The target is a pyridoxamine 5'-phosphate oxidase N-terminal domain-containing protein from Bacteroidia.

Target sequence: MATEGGGQPHASLIAITPVSEFRQIFFATYRNTRKFTNLINNGRVAVLIQGEDTELSHEPSGYALTAYGNAQEVGKTDYEEILKAHVHRNPDLANSLQSADLAVFLIKIETYQMVRGFDDVTWWPMGDSGL

Starting nanobody, numbered sequentially along the chain: QVQLQESGGGLVEAGGSLRLSCLGSGLITEYHSFGWFRQAPGKEREFVASIYDSGSYTNYADSVKGRFTISRDNAKNTVYLQMSSLKPEDTAVYYCAGKRGFIASVWGQGTQVTVSS

A model of the two together, with the target as the first chain:
């Protein structure tokens, strides 16, 4: 995940849980981190998601997806079911679940850039779900 | 893996209508969203419309709003693009695409739409 502070970009690894039919991303971070400080001042983010192709193709091309969106801190009690699912996928967080130092965020995705190989680029906008 | 096949393209006069179909060879309900994209000669592929599994969330490119309607029929395993008030600028190869998760995507082979003035 890329964040920005004072014009300086920062990249960090985050664990993610998809929500709202993959229109949003849930993640957790500690409040005493650079990414947290950046996020509370500027919620604009890019999240690089890389997966392996299924071994069926065996082509040198890989899938890469960059999600562009806006991150907002949310209440743990308002997102309790999602937080449980996130901790189930990321068991190292289990000891931190009740910690006040653990903050949780939702990213509202505005668009995807999908890349297959180096030159197959597609932009997939999510639009405004203002409903 | 689902495979997608587009149909319903062809030659049409300006102001006319076409309905594109995107038939899945596997259950399209395994995919959380579908989209229509188009590519004109010498241009980049552009987004046209998308629909999510819930069917209540759709999105359209500004150039097609009010003229095009995306829909899905899970019983028929098909995604549709109803095109009306067609313009010469709508001339392109139209592609159907589906997403499952963040990474997994599937694309059709495309169907040609040609709008004559």
């Amino acid at each position: 995940m890329a964040t920005e502070g004072g014009g300086q970009p920062h990249a960090s690894l985050i664990a993610i849980t998809p929500v709202s039919e993959f229109r949003q991303i849930f993640f957790a971070t500690y409040r005493n981190t650079r990414k947290f400080t950046n996020l509370i001042n500027n919620g604009r983010v890019a999240v690089l998601i890389q997966g392996e192709d299924t071994e069926l193709s065996h082509e040198p091309s890989g899938y890469a997806l960059t999600a562009y969106g806006n991150a907002q801190e949310v209440g743990k009690t308002d997102y309790e079911e999602i937080l449980k699912a996130h901790v189930h996928r990321n068991p190292d967080l289990a000891n931190s679940l009740q910690s006040a130092d653990l903050a949780v965020f939702l990213i509202k995705i505005e668009t995807y850039q999908m890349v297959r190989g180096f030159d197959d680029v597609t932009w997939w906008p999510m639009g405004d779900s203002g409903l | 893996q689902v495979q997608l096949q587009e149909s319903g393209g062809g030659l049409v006069e300006a102001g006319g209508s076409l309905r594109l179909s995107c038939l899945g060879s596997g259950l399209i309900t395994e995919y959380h969203s579908f989209g229509w994209f188009r590519q004109a000669p010498g241009k980049e592929r552009e987004f046209v419309a998308s629909i999510y599994d819930s069917g209540s969330y759709t999105n359209y490119a500004d150039s097609v709003k009010g003229r095009f309607t995306i829909s899905r029929d899970n019983a028929k395993n098909t995604v549709y693009l109803q095109m009306s008030s067609l313009k010469p600028e709508d001339t392109a190869v139209y592609y159907c695409a589906g997403k499952r998760g963040f990474i997994a995507s599937v694309w059709g082979q495309g169907t040609q739409v040609t709008v004559s003035s």

Every structure here comes from a model, and every effect on binding is predicted from those structures rather than measured.

## Step 1: F34L+G101R+F102I

The starting nanobody has no reliable pose on the target, so we have no contacts for F34 in CDR1 or for G101 and F102 in CDR3. How would you rate F34L+G101R+F102I, which removes two aromatic rings and adds a positive charge?

Result: Harmful, most likely. The variant also lacks a reliable pose, so contacts cannot explain the decline. The starting design remains the incumbent, our best so far.

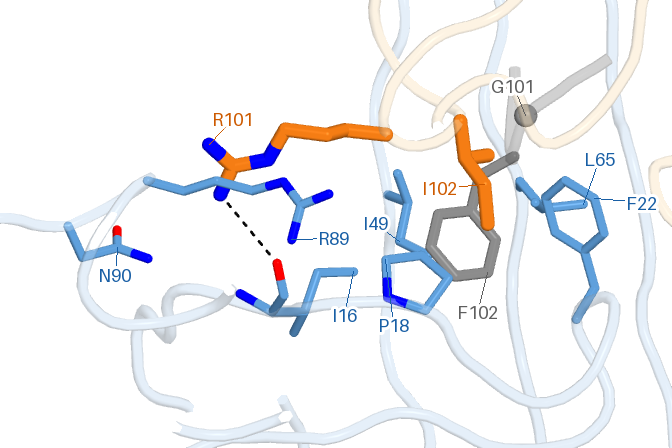
F102I and G101R near target P18, F22, I49 and L65, with old side chains gray, new ones orange and target residues blue. In every panel, a dashed line is a polar contact in that particular model; the text counts only contacts that most of the models share.

## Step 2: S33M+Y57T+I103R

One position changes in each CDR, again with no earlier contacts to guide us. What consequence does S33M+Y57T+I103R have for predicted binding?

Result: Binding is predicted to strengthen, and this becomes the incumbent. A credible pose emerges: binder M33 lies against target W124 and M126, T57 hydrogen-bonds to target S129, and R103 forms a salt bridge with target E55. Nonpolar packing and charge pairing may both help, but we cannot credit any one substitution.

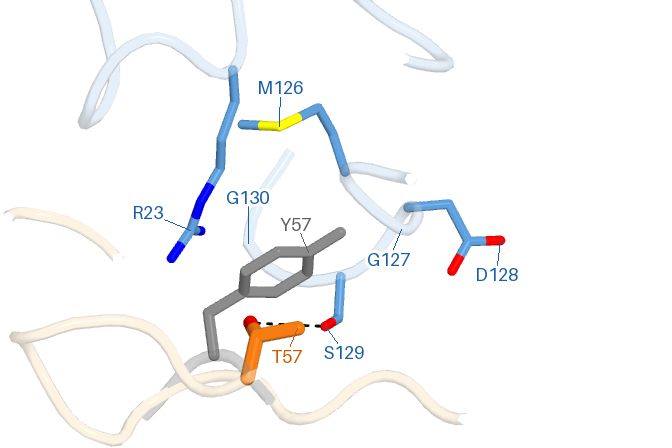
Y57T with target R23, M126 and S129.

## Step 3: S54D

In CDR2, binder S54 hydrogen-bonds to target E21. Does S54D leave the predicted affinity intact?

Result: No, computed affinity drops sharply, and the pose becomes uncertain. The likely reason is repulsion, since aspartate brings a negative charge beside the target's glutamate. Serine stays.

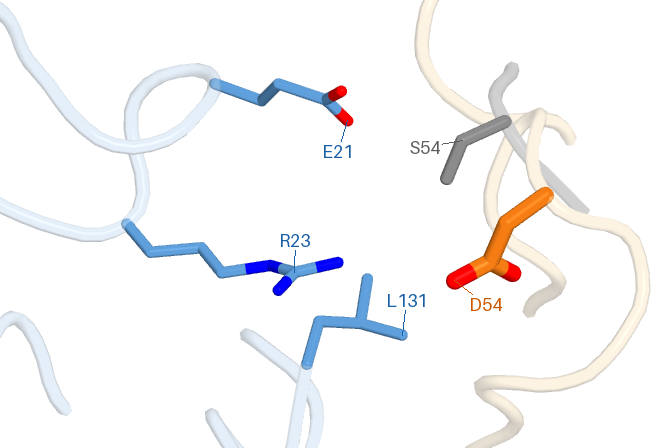
S54D with target E21, R23 and L131.

## Step 4: N59G+S105G+V106F

Binder N59 in CDR2 grazes target P125, M126 and G127. In CDR3, S105 hydrogen-bonds to target W124, and V106 rests against target L56. What is your verdict on N59G+S105G+V106F?

Result: Detrimental, by prediction, so the incumbent stands. The variant has no dependable placement. The glycines may loosen their loops, or phenylalanine may crowd target L56, but these effects cannot be separated.

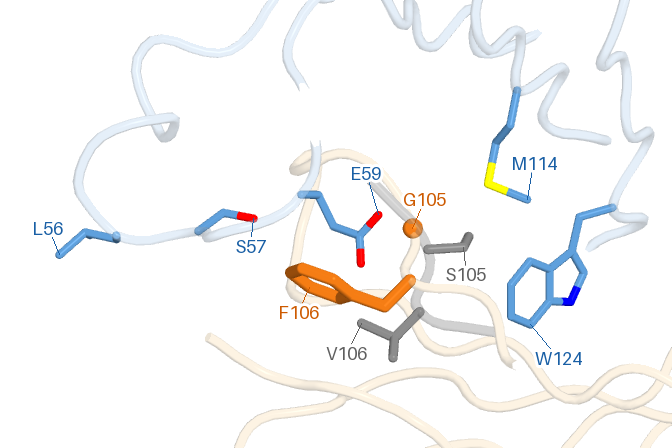
S105G and V106F with target L56, M114 and W124.

## Step 5: F34I

Binder F34 in CDR1 only brushes target W124. How would you rate F34I, which replaces the ring with a branched chain?

Result: Neutral, most likely, and F34 is kept. Isoleucine makes the same glancing contact, while the backbone of binder S54 gains a hydrogen bond to target E21. The ring at position 34 seems to contribute little.

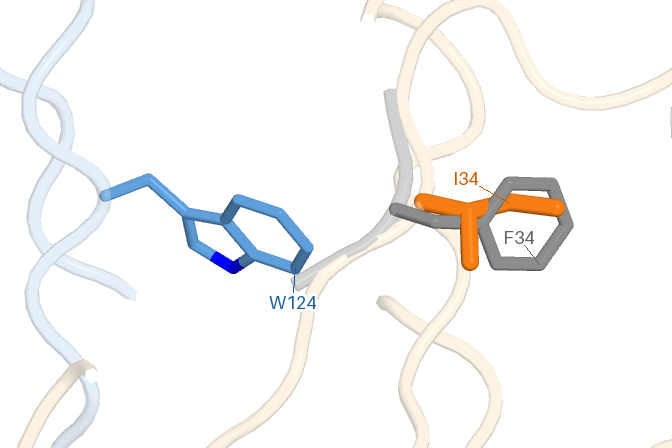
F34I beside target W124.

## Step 6: S105D

We return to binder S105 in CDR3 and its hydrogen bond to target W124. What does S105D do to modelled binding?

Result: Binding becomes stronger in the model, giving a new incumbent. D105 retains a hydrogen bond to target W124, packs against it and M114, and adds a backbone hydrogen bond to target R116. Elsewhere, binder S54 gains a backbone bond to target E21, and T57 loses its packing with target S129. A closer fit against the target's strands probably explains the gain.

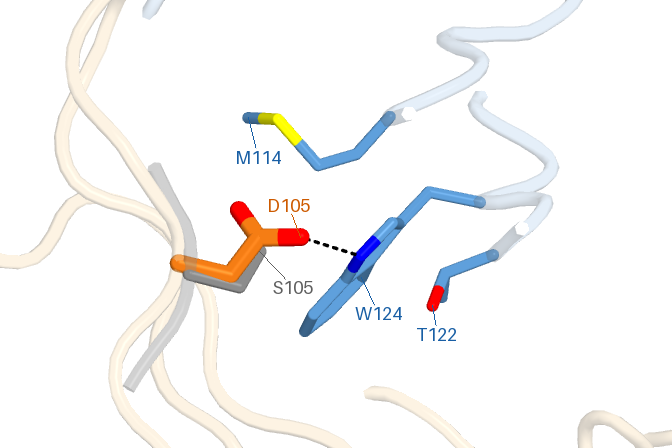
S105D with target M114, T122 and W124.

## Step 7: K99L

Binder K99 in CDR3 lies against the target's aromatic Y112 and W124. Is predicted affinity intact after K99L?

Result: No, predicted affinity drops, and lysine stays. Leucine keeps target W124 but loses Y112. Binder D105 gains a salt bridge to target R116 but loses its hydrogen bond to W124, while binder Y52 and A104 lose packing with target E21 and D53, respectively. Lysine's long, flexible chain may suit this site better than a branched one.

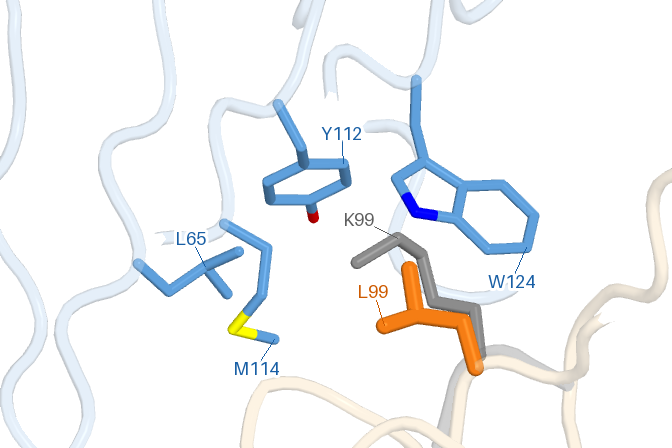
K99L with target L65, Y112, M114 and W124.

## Step 8: R100N+G101W+F102L

In CDR3, R100 forms a salt bridge with target E55 and contacts L56, while G101 skims target F22 and L65. Binder F102 nestles among target I16, P18, F22, I25, I49, L65 and Y112, with a backbone hydrogen bond to Y63. Your verdict on R100N+G101W+F102L?

Result: Severely detrimental, the model predicts, and nothing is carried forward. No trustworthy pose remains. Losing the charge pair, forcing in tryptophan or underfilling the hydrophobic pocket could each be responsible.

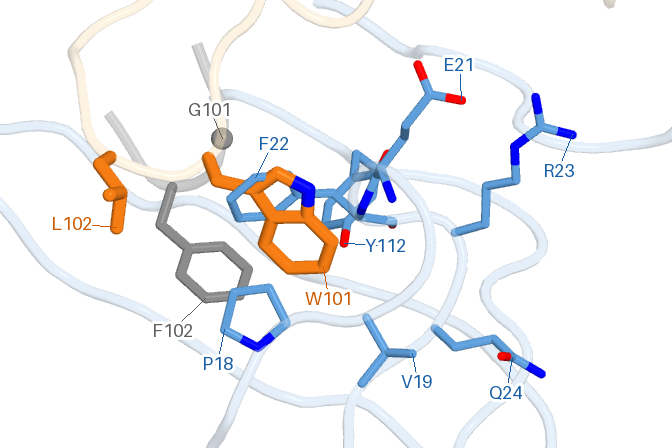
F102L and G101W overlaid on the earlier pose, with target P18, F22 and Y112.

## Step 9: S54G

Binder S54 in CDR2 now hydrogen-bonds to target E21 through both side chain and backbone. How would you rate S54G?

Result: Probably neutral, so the incumbent stays. Glycine hardly reaches target E21. Binder Y52 also loses its packing there, and T57 and D105 lose hydrogen bonds to target R23 and W124. Serine's bonds thus look dispensable, suggesting that the trouble with S54D is the added charge.

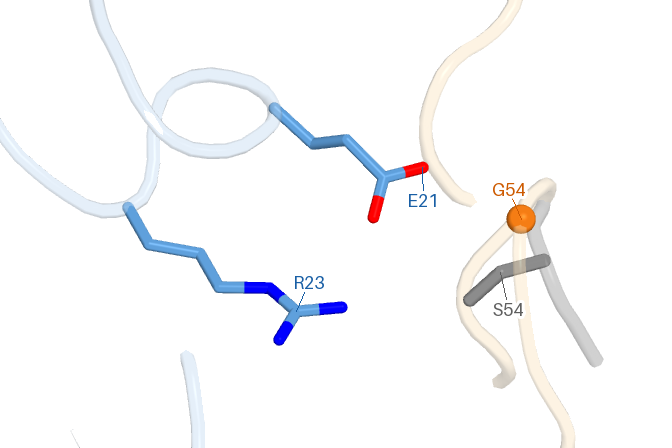
S54G with target E21 and R23.

## Step 10: Y52L

Binder Y52 in CDR2 sits against target E21, R23 and M126, and hydrogen-bonds to the M126 backbone. What consequence does Y52L have for computed binding?

Result: Binding is expected to become stronger, and this variant takes over as incumbent. Leucine keeps target E21 and R23 but gives up M126, and binder S54 and T57 lose their hydrogen bonds to target E21 and R23. However, binder F47 and S50 now pack against target W124. The smaller side chain may let the nanobody settle around that tryptophan, outweighing the lost bonds.

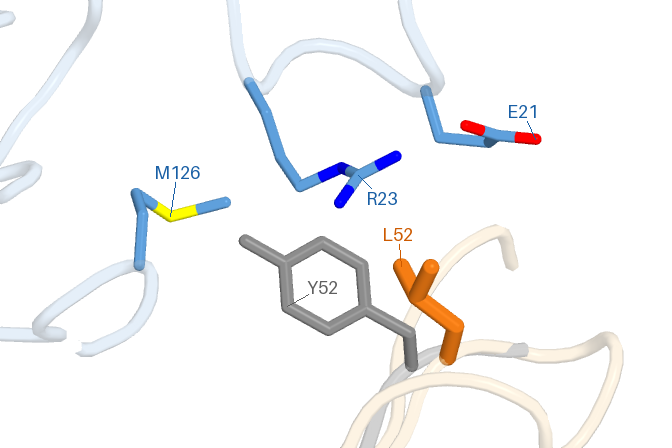
Y52L with target E21, R23 and M126.

## Step 11: H32E+G101K+R103M

Binder H32 in CDR1 leans on target E21 and F22. In CDR3, G101 grazes target F22, and R103 now only brushes target E55, Y63 and M114. Does H32E+G101K+R103M preserve the predicted affinity?

Result: No, modelled affinity falls steeply, and the incumbent holds. The variant cannot be placed reliably. Glutamate near target E21 could repeat the repulsion suspected for S54D, though either CDR3 substitution might also contribute.

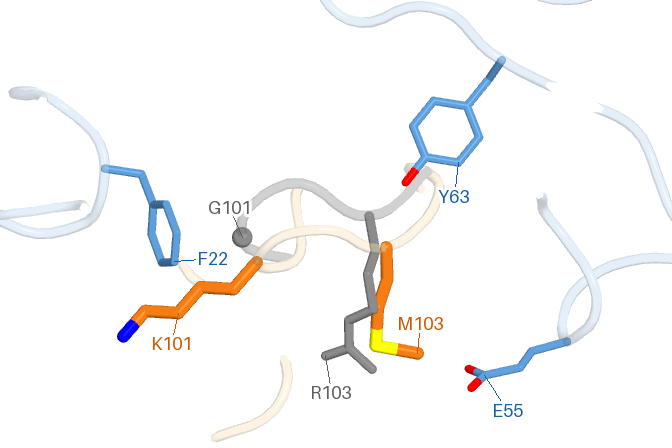
R103M and G101K overlaid on the earlier pose, with target F22, E55 and Y63.

## Step 12: G98P+G101V+A104Q

Consider three small CDR3 residues. G98 lightly touches target W124, G101 skims target F22, and A104 fits against target D53 and Y63. What is the verdict on G98P+G101V+A104Q?

Result: Strongly detrimental in the prediction, so all three are discarded. No convincing pose is found. The loop may need small residues for clearance, or backbone angles that glycine allows and proline and valine resist.

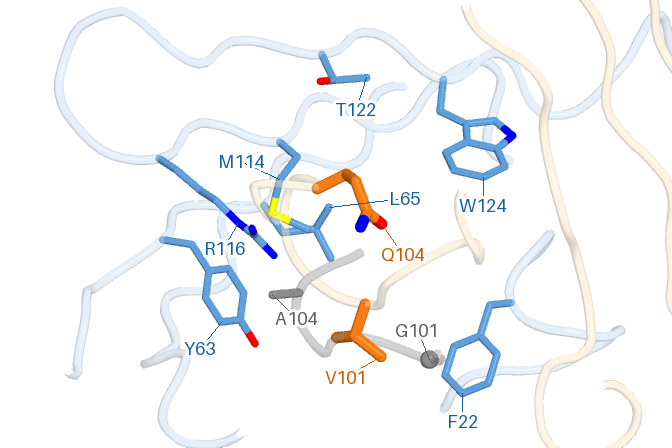
G101V and A104Q overlaid on the earlier pose, with target F22, Y63, L65 and M114.

## Step 13: N59R+A97F+V106I

Binder N59 in CDR2 contacts target G127, while A97 and V106 in CDR3 meet target W124 and L56, respectively. How would you rate N59R+A97F+V106I, which enlarges all three?

Result: Very harmful, most likely, and the incumbent is unchanged. The model no longer settles on a pose. Crowding is plausible, particularly from a new ring beside target W124, but no substitution is tested alone.

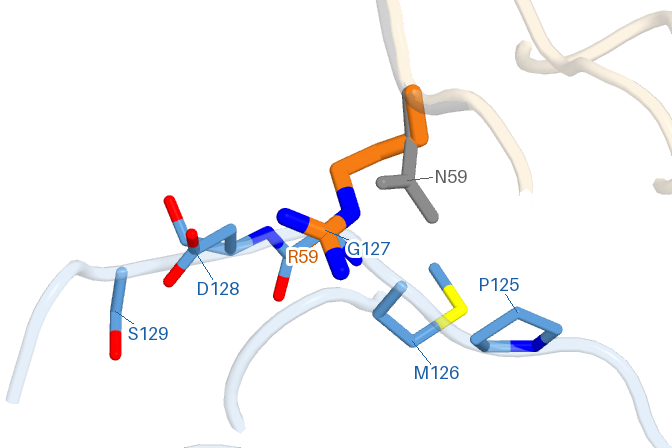
N59R overlaid on the earlier pose, with target P125, M126, G127 and D128.

## Step 14: K99L alongside L52

With L52 in the incumbent, K99 in CDR3 still lies against target Y112 and W124. What does K99L do to predicted binding in this setting?

Result: Predicted binding becomes much weaker, so lysine is retained. Leucine keeps both aromatic contacts this time, but binder R100 loses its salt bridge to target E55, and F102 loses its backbone bond to target Y63 and its packing with L65. Binder R45 also approaches the like-charged target R116. New packing of binder F102 with target I109, and D105 with target M114, does not compensate. Both K99L steps suggest that lysine helps position the surrounding loop.

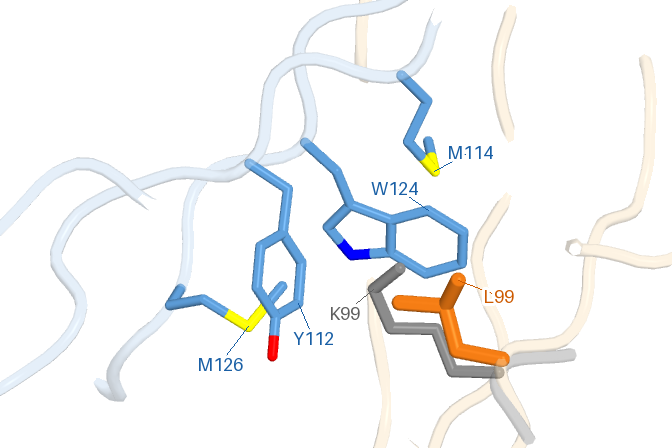
K99L with target Y112, M114, W124 and M126.

## Step 15: R100S

Binder R100 in CDR3 forms a salt bridge with target E55. Does R100S leave computed affinity intact?

Result: No, affinity is predicted to drop, and arginine stays. Serine finds no lasting contact with the target, probably because it lacks both the reach and the charge to pair with that glutamate.

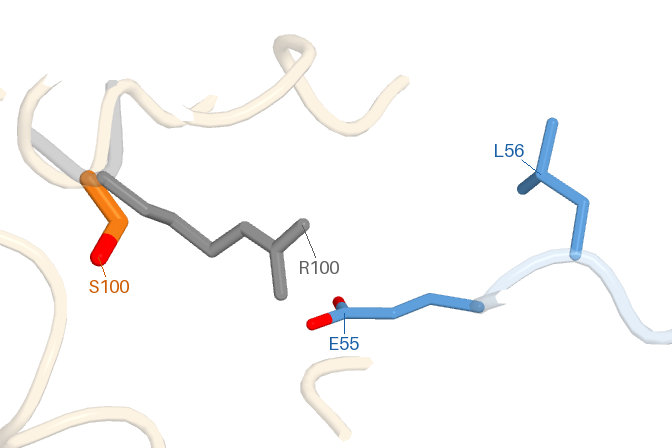
R100S with target E55 and L56.

## What this target wants

The best design is the incumbent from step 10. It carries S33M+Y52L+Y57T+I103R+S105D and is predicted to bind far better than the start, with a confidently modelled interface.

Final sequence: QVQLQESGGGLVEAGGSLRLSCLGSGLITEYHMFGWFRQAPGKEREFVASILDSGSTTNYADSVKGRFTISRDNAKNTVYLQMSSLKPEDTAVYYCAGKRGFRADVWGQGTQVTVSS

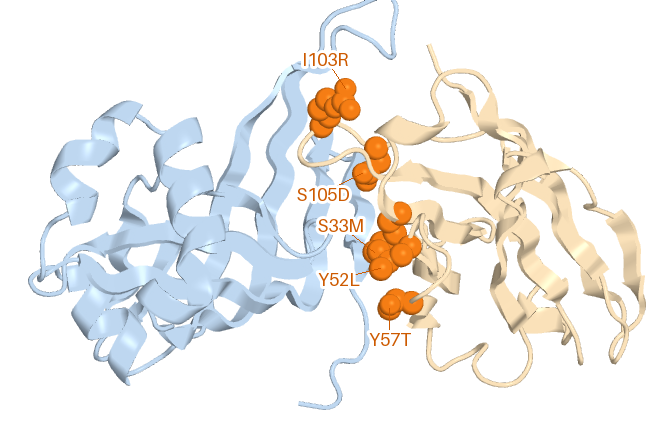
The final complex, with the target pale blue, the binder pale orange and side chains that differ from the start as orange spheres.

The predictions favor close packing around target W124, supplied by binder M33, S50, A97, K99 and D105 together with framework F37 and F47. They also favor designs that keep the aromatic F102 in the hydrophobic pocket around target F22, I49 and L65, although that residue is never changed alone.

Single substitutions give the clearest guidance for the binder. The predictions prefer a long, positive arginine at 100 to pair with target E55, lysine over leucine at 99, aspartate over serine at 105 against the target's strands, and leucine over tyrosine at 52. Isoleucine at 34 and glycine at 54 are tolerated.

They argue against negative charge near target E21, at binder position 54 and possibly 32. More tentatively, since the evidence comes from combined substitutions, they favor keeping binder A97, G98, G101 and A104 small.